Designing a minibinder for a HicB-like antitoxin

A phenylalanine projects from a strand of the target, with threonines, methionines and charged side chains around it. This site belongs to a bacterial protein containing the HicB-like antitoxin domain of a toxin-antitoxin system.

The target sequence, which may cover only one domain, is: MKYAYPAIFTPIEDGMFDVKVPDLPGCRTFGTNLADAVFMAEDAASMWLWDAENKKEPIPAATEVPQVESPQFVSIVAADTDEYRRRNDSRAVKKTLTLPSWLNARAEQAGVNFSQVLQEALKERLGVQ

The starting binder, a helical design of 92 residues, is: MEEFFASKLLIKFLKKAAKVSRADKDKYLEYAIKFLKEALEEIAKNADPKEIYELLEFLKKEGPENKDDKIFRKIVKRLIEYLEEIIRRRKR

In silico complex, binder last:
Amino acid sequence: MKYAYPAIFTPIEDGMFDVKVPDLPGCRTFGTNLADAVFMAEDAASMWLWDAENKKEPIPAATEVPQVESPQFVSIVAADTDEYRRRNDSRAVKKTLTLPSWLNARAEQAGVNFSQVLQEALKERLGVQ
Amino acid sequence: MEEFFASKLLIKFLKKAAKVSRADKDKYLEYAIKFLKEALEEIAKNADPKEIYELLEFLKKEGPENKDDKIFRKIVKRLIEYLEEIIRRRKR
Repeated sequence: MKYAYPAIFTPIEDGMFDVKVPDLPGCRTFGTNLADAVFMAEDAASMWLWDAENKKEPIPAATEVPQVESPQFVSIVAADTDEYRRRNDSRAVKKTLTLPSWLNARAEQAGVNFSQVLQEALKERLGVQ
Repeated sequence: MEEFFASKLLIKFLKKAAKVSRADKDKYLEYAIKFLKEALEEIAKNADPKEIYELLEFLKKEGPENKDDKIFRKIVKRLIEYLEEIIRRRKR
């Protein structure tokens, strides 16, 4: 699923940035520059929400953009738990399947990768990339 | 929730530290350690002592497993020392 939250960016030493997402308790990270901090914040928020989704815990609503004083600033951080799963939870699971013998023989003769075909079919049926 | 998130965040920072250029590693390492200490302190305010011991045991087990990166081992060693200090403070 896709989400968006306000995040507080704090400039720190050596051009680095600290990032906190107030609506996601404990969701904090930092980056070595602004671009890195943006990517780190997306990843951290996605991981936080991925964990909450897996545990079937309530997803906090995004609240109003907080007021901060310079040098802090606020920006909107996107999160995507489906994309996070594709990046970080690619563990293989063994499944035992049965095929008609004629189909199995034809597929083996053609050099078909059964796992790849199954994965592509599942992604299509579930509407995921 | 906060326990699992902190462990995963720690692993991501450790993996990133291994990929940082040699010129940037000292700056990244110094701030990563400071950041992780602050995160652990926040967890310790509300954590069951059992959860803190579990995190300590996780770090002790995973630290030696990454023998290819001296910076990784230094980070883990310092975090282990800090967790032990937190545990000592909570016994007062």

All structures and binding outcomes here are computed, and none is measured. Each round mutates the best design so far, and its mutations are carried forward only if predicted binding improves. Residues belong to the binder unless marked as the target's.

Problem: Could F13I+F35H weaken the interaction with the target?

Solution: Yes, it is predicted to weaken it. At the start, Phe13 in helix 1 touches target Thr29, Phe30 and Met40, while Phe35 in helix 2 lies against target Arg28, Thr29 and Phe30. The variant has no reliable bound pose. Replacing both nonpolar rings may loosen this patch, but their effects cannot be separated.

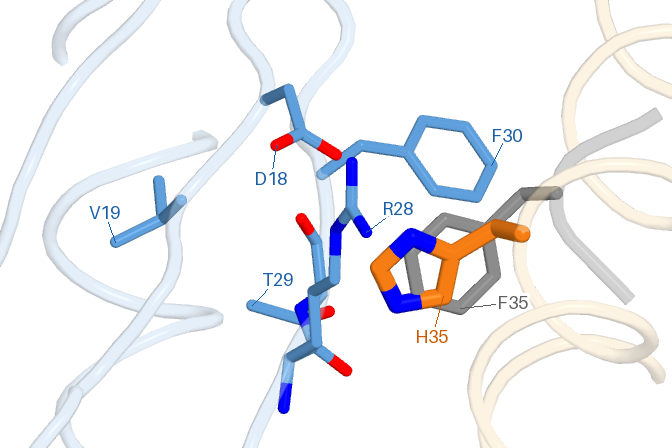
F35H is shown with the old side chain in gray, the new one in orange and target residues, including Arg28, Thr29 and Phe30, in blue. These views use one predicted model apiece and draw its polar contacts as dashes; some don't hold up in repeat predictions, and the text doesn't count them.

Problem: Does the Y28H variant gain or lose affinity compared with the starting design?

Solution: Neither; predicted affinity is about the same. Tyr28 in helix 2 touches target Phe30 and Thr32, whereas histidine touches target Met16 and Thr32. Some helix 1 contacts also shift, but one ring seems able to stand in for the other. The starting design stays.

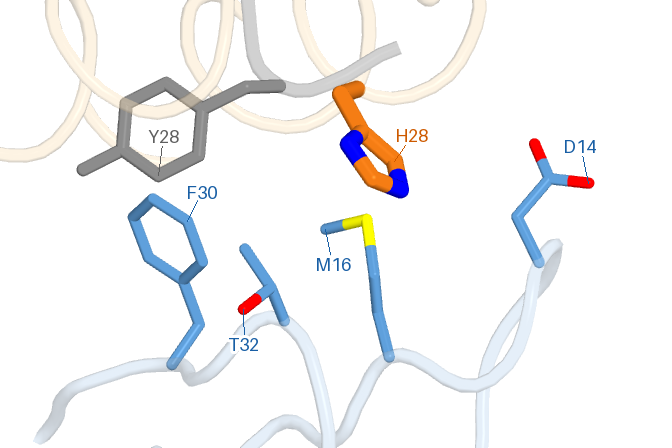
Y28H is shown beside target Met16, Phe30 and Thr32.

Problem: If the budget covers only variants that improve binding, does K16Y qualify?

Solution: It qualifies; predicted binding goes up. Lys16 in helix 1 forms a salt bridge with target Asp36 and touches target Met40. Tyrosine rests against target Phe30, Asp36 and Met40, and hydrogen bonds to target Asp36 and the backbone of target Thr32. Its ring probably suits the nonpolar surface while its hydroxyl serves the polar rim. K16Y is carried forward.

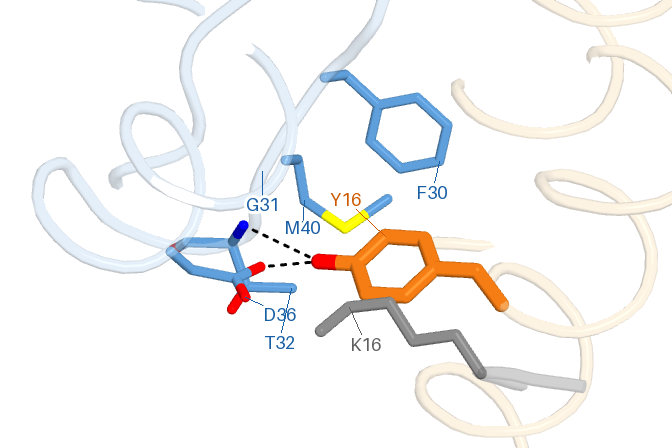
K16Y is shown among target Phe30, Thr32, Asp36 and Met40.

Problem: What does F35L do to binding?

Solution: It impairs predicted binding. With leucine replacing the ring that covers target Arg28, Thr29 and Phe30, the binder cannot be placed with confidence. Leucine is also nonpolar, so this single mutation suggests that the ring's size or flat shape matters.

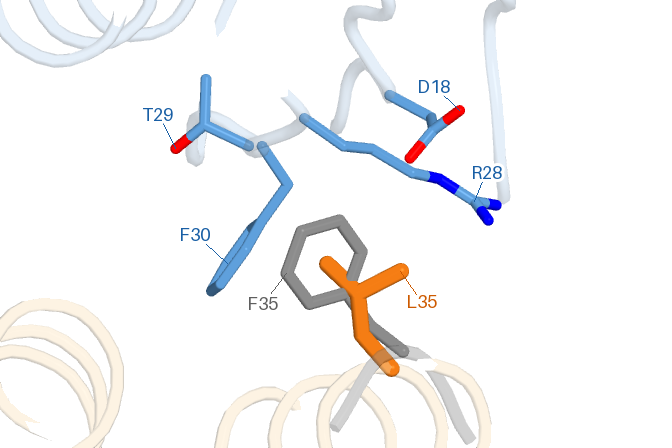
F35L is shown against target Asp18, Arg28, Thr29 and Phe30.

Problem: Is V20A+K27Y neutral as far as binding goes?

Solution: No, it is predicted to be very detrimental. Val20 in helix 1 touches target Thr32, and Lys27 in helix 2 touches target Asp14. The variant lacks a dependable pose. Alanine offers less packing surface and tyrosine removes a positive charge near an acid, so either could contribute.

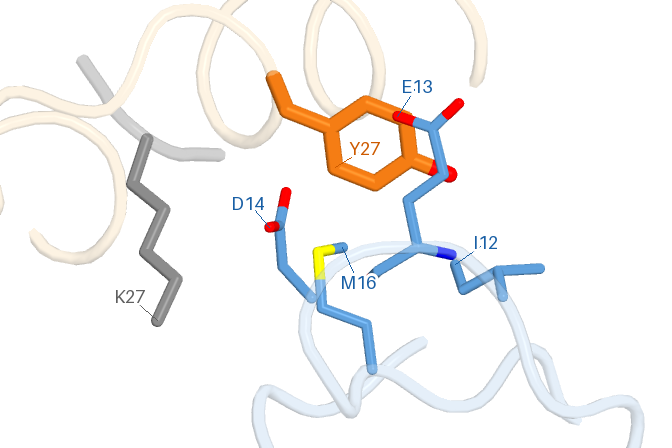
K27Y, laid onto the earlier design's pose, is shown near target Glu13, Asp14 and Met16.

Problem: Could E3Q+F35I weaken the interaction?

Solution: Yes, the modelled interaction is weaker. Position 3, in a loop, has no lasting target contact before or after. Ile35 still reaches target Phe30 but loses target Arg28 and Thr29, and nearby Tyr31 loses a hydrogen bond to target Asp18. Poorer coverage of the strand is the likelier cause.

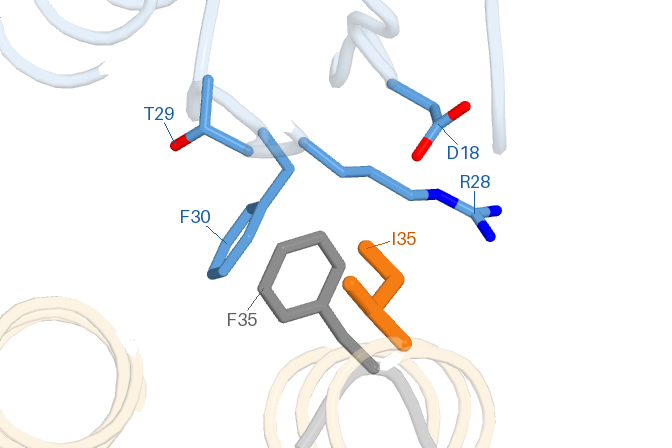
F35I is shown beside target Arg28, Thr29 and Phe30.

Problem: Does F35L+E38L+L83A gain or lose affinity compared with the best design so far?

Solution: It loses predicted affinity, and no trustworthy pose emerges. The mutations remove the Phe35 ring and the charge with which Glu38, in helix 2, pairs with target Arg28. Leu83 in helix 4 has no steady target contact. Since F35L is unfavorable alone, this round says little about the other two.

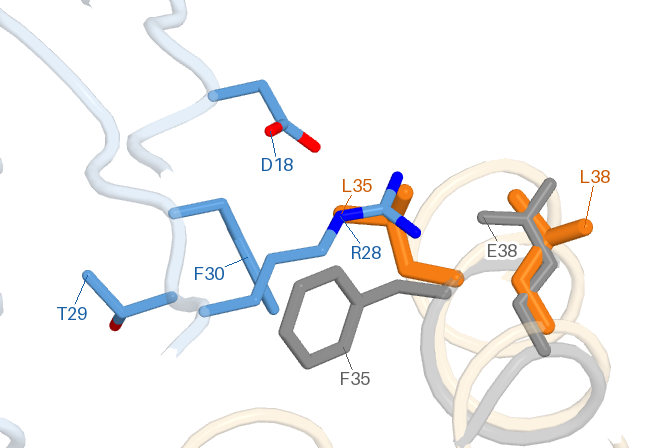
F35L+E38L, laid onto the earlier design's pose, is shown with target Asp18, Arg28 and Phe30.

Problem: On a budget reserved for better binders, does F5L+V20I qualify?

Solution: It does; computed binding goes up. In helix 1, Leu5 keeps the contacts that phenylalanine makes with target Met47, Trp48 and Asp51. Ile20 retains valine's contact with target Thr32 and also reaches target Phe30. That extra packing may help, although neither mutation is tested alone. Both are carried forward.

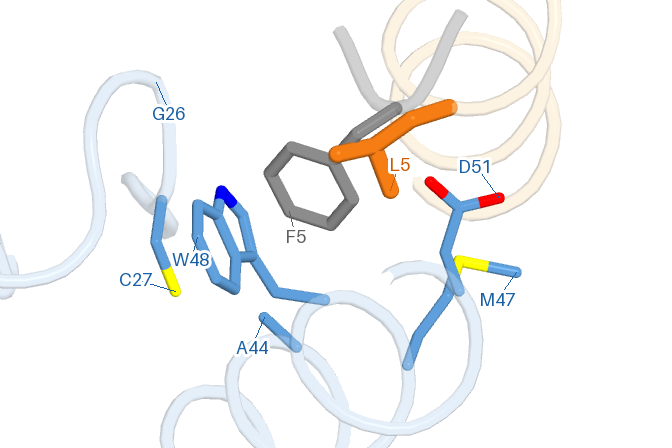
F5L is shown beside target Met47, Trp48 and Asp51.

Problem: What effect does Y28V have on binding?

Solution: It is expected to impair binding. Tyr28 spans target Met16 and Thr32, while valine reaches only the methionine. Histidine touches both and is tolerated in the earlier round, so this position seems to need enough reach to bridge them.

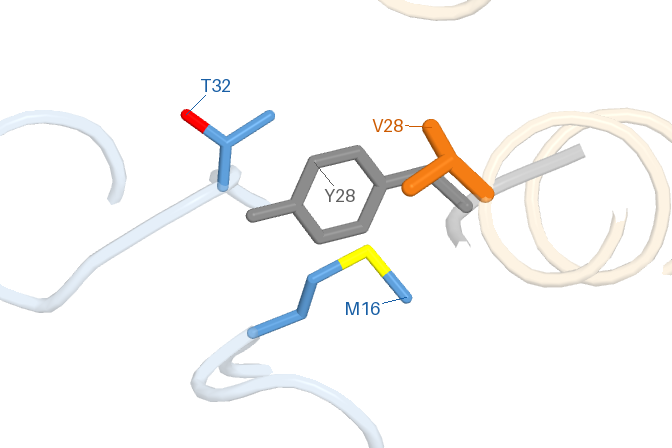
Y28V is shown with target Met16 and Thr32.

Problem: Is L5F+K15S+Y31W a neutral change?

Solution: No, predicted binding falls sharply. Leu5 reverts to phenylalanine, and serine replaces the helix 1 lysine that touches target Gln129. Tyr31 in helix 2 lies against target Ile12, Met16 and Phe30 and hydrogen bonds to target Asp18. Tryptophan may be too bulky there, but with three mutations and an uncertain pose, the cause stays open.

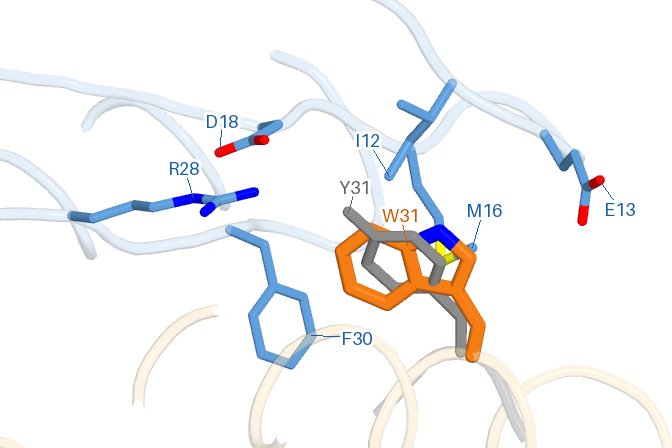
Y31W is shown among target Ile12, Met16, Asp18 and Phe30.

Problem: Could F13W+Y28F+F35M weaken the interaction with the target?

Solution: Yes, weaker binding is predicted. Trp13 gains a hydrogen bond to the backbone of target Arg28 but gives up target Met40. Phe28 keeps tyrosine's partners, while Met35 loses target Arg28. Tyr16 also loses its hydrogen bond to the backbone of target Thr32. Together, the losses appear to outweigh the new bond.

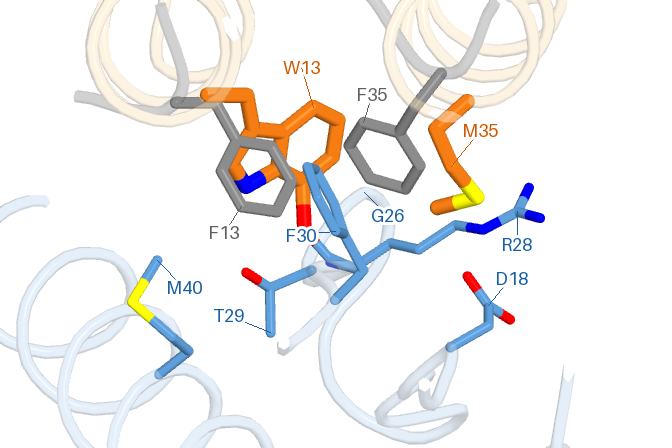
F13W+F35M is shown with target Arg28, Thr29, Phe30 and Met40.

Problem: Does the F13L+F35A variant gain or lose affinity against the best design so far?

Solution: It loses computed affinity. Leu13 keeps target Thr29 and trades target Met40 for Phe30. Ala35 touches only target Phe30, and Glu38 now sits near the like charge of target Asp18. Uncovering the strand at position 35 is again a plausible cost.

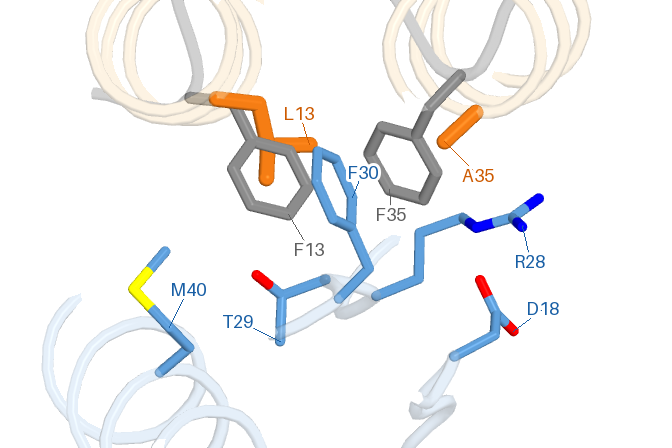
F13L+F35A is shown near target Asp18, Thr29, Phe30 and Met40.

Problem: With funds only for improved binding, does F13N+Y31N+E38K qualify?

Solution: It qualifies; modelled binding rises. Asn13 gives up phenylalanine's contact with target Met40 but hydrogen bonds to target Thr29 and the backbone of target Arg28. Asn31 keeps only target Met16 of tyrosine's partners, and adds hydrogen bonds to target Asp14 and the backbone of target Glu13. Lys38 loses the salt bridge to target Arg28 and merely grazes the surface. Short amides may suit the exposed polar groups here, though no single mutation can take the credit. All three are carried forward.

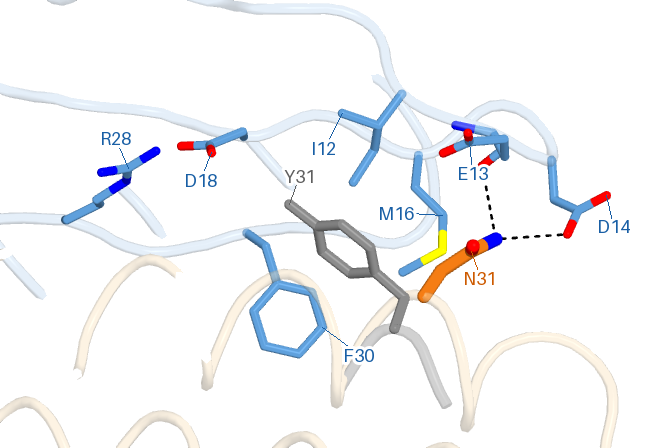
Y31N is shown among target Glu13, Asp14, Met16 and Asp18.

Problem: What does K8T+A32V+E42H do to binding?

Solution: It greatly impairs predicted binding, leaving no credible pose. Beforehand, Lys8 in helix 1 brushes target Met47, Trp50 and Asp51. In helix 2, Ala32 sits against target Phe30, and Glu42 forms salt bridges with target Lys20 and Arg28. Crowding by valine and loss of charge pairing are both possible explanations.

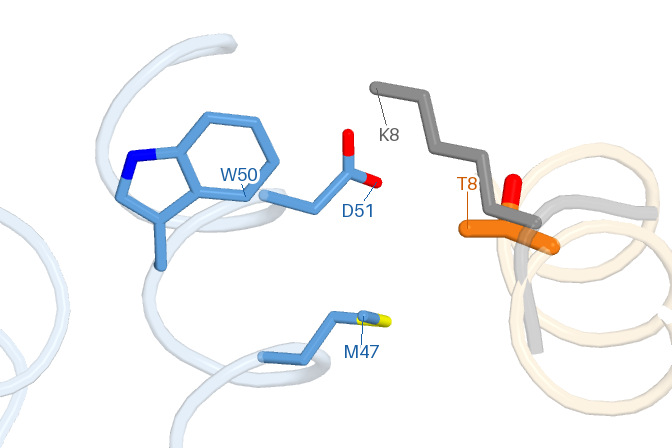
K8T is shown beside target Met47, Trp50 and Asp51.

Problem: Is N31K neutral for binding?

Solution: No, it is predicted to be highly detrimental. Lysine might look attractive beside the target's acidic Glu13 and Asp14, yet the variant cannot be reliably placed. A long, flexible side chain probably cannot reproduce the short-range hydrogen bonds of Asn31, one of which goes to the backbone.

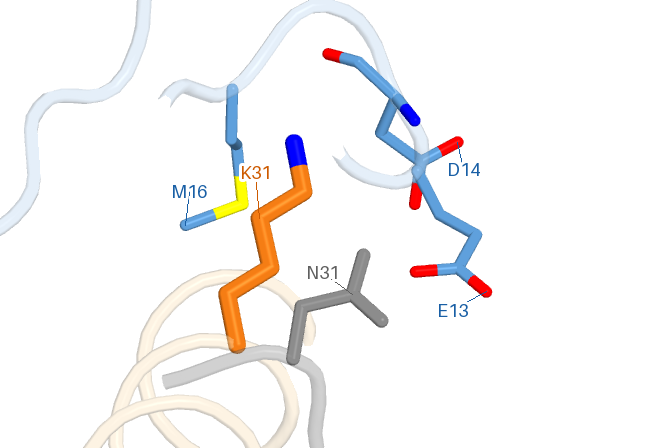
N31K, laid onto the earlier design's pose, is shown near target Glu13, Asp14 and Met16.

Problem: Could F35L+R78K weaken the interaction?

Solution: Yes, a large weakening is predicted, with no convincing pose. Phe35 now covers target Asp18 as well as target Arg28, Thr29 and Phe30, whereas Arg78 in helix 4 makes no lasting target contact. The earlier round with F35L alone points to the missing ring as the likelier cause.

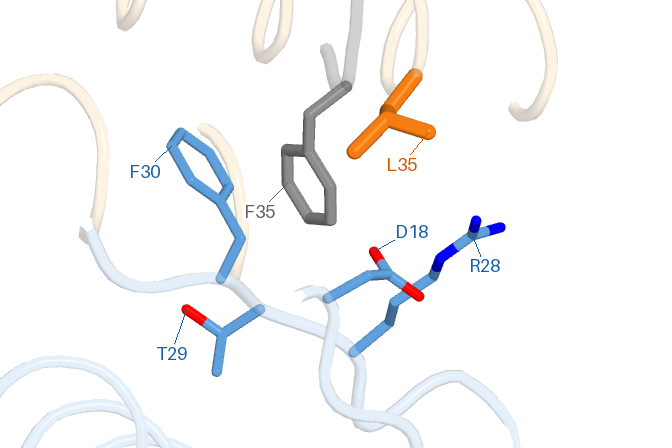
F35L is shown with target Asp18, Arg28, Thr29 and Phe30.

Problem: Does F4S+I20V gain or lose affinity relative to the best design so far?

Solution: It gains predicted affinity. Phe4, in a loop, only skims target Asp51 and Lys55, and serine makes no steady contact. Val20 touches target Phe30 and Thr32, as isoleucine does. Elsewhere, Ala17 meets target Phe30 and Lys27 meets target Asp14, while Asn31 loses its hydrogen bond to the target backbone. These small shifts do not clearly explain the gain. Both mutations are carried forward.

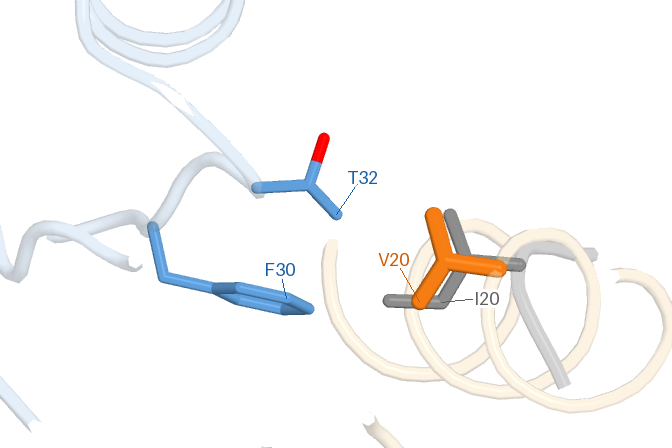
I20V is shown beside target Phe30 and Thr32.

Problem: If only improved binders fit the budget, does L9R+N13Q qualify?

Solution: It does not; predicted binding drops steeply, and the pose becomes uncertain. Leu9 in helix 1 rests on target Ala44 and Met47, a nonpolar spot likely to disfavor arginine. Glutamine keeps the amide of Asn13, but its extra length may misalign the hydrogen bonds to target Arg28 and Thr29. Either mutation could be responsible.

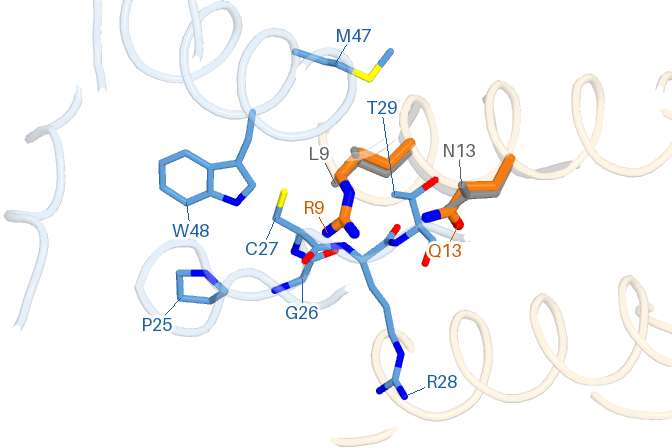
L9R+N13Q, laid onto the earlier design's pose, is shown with target Arg28, Thr29, Met47 and Trp48.

The best design overall comes from the F4S+I20V round. It differs from the start by F4S+F5L+F13N+K16Y+Y31N+E38K, with position 20 back at valine. It is predicted to bind far better than the start, and its interface is modelled with confidence.

Its sequence is: MEESLASKLLIKNLKYAAKVSRADKDKYLENAIKFLKKALEEIAKNADPKEIYELLEFLKKEGPENKDDKIFRKIVKRLIEYLEEIIRRRKR

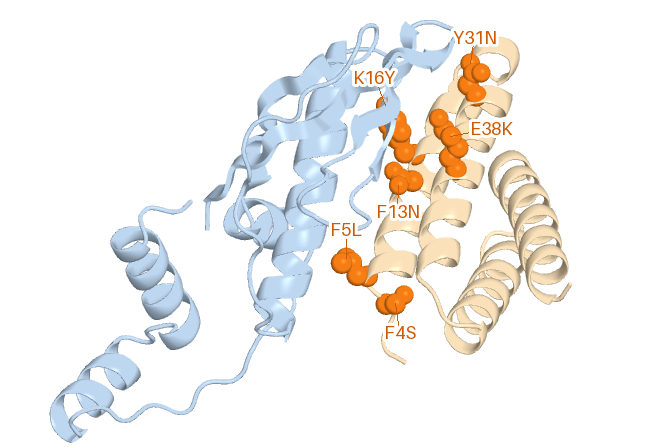
The final complex is shown with the target in pale blue, the binder in pale orange and the side chains that differ from the start as orange spheres.

What does this target want from a binder? The predictions favor two helices that surround target Phe30. The clearest preferences are for phenylalanine at position 35, lying across the strand, and tyrosine at position 16, combining packing with a hydrogen bond to target Asp36. Alanines at 17 and 32 and valine or isoleucine at 20 complete the patch, while a ring at 28 bridges target Met16 and Thr32.

Beside that patch, the predictions favor short hydrogen-bonding side chains, with Asn13 facing target Arg28 and Thr29, and Asn31 facing target Asp14. Leu5 and Leu9 cover the target helix bearing Met47 and Trp48. Salt bridges, none tested alone, join Lys8, Lys12 and Lys34 to target Asp51, Asp43 and Glu13 respectively, and Glu42 to target Lys20 and Arg28.

Single mutations argue against leucine at 35, valine at 28 and lysine at 31, and every variant lacking Phe35 has poorer predicted binding. Arginine at 9, alanine at 20, extra bulk at 31 or 32 and loss of Glu42 also deserve caution, though the evidence there comes only from combined mutations.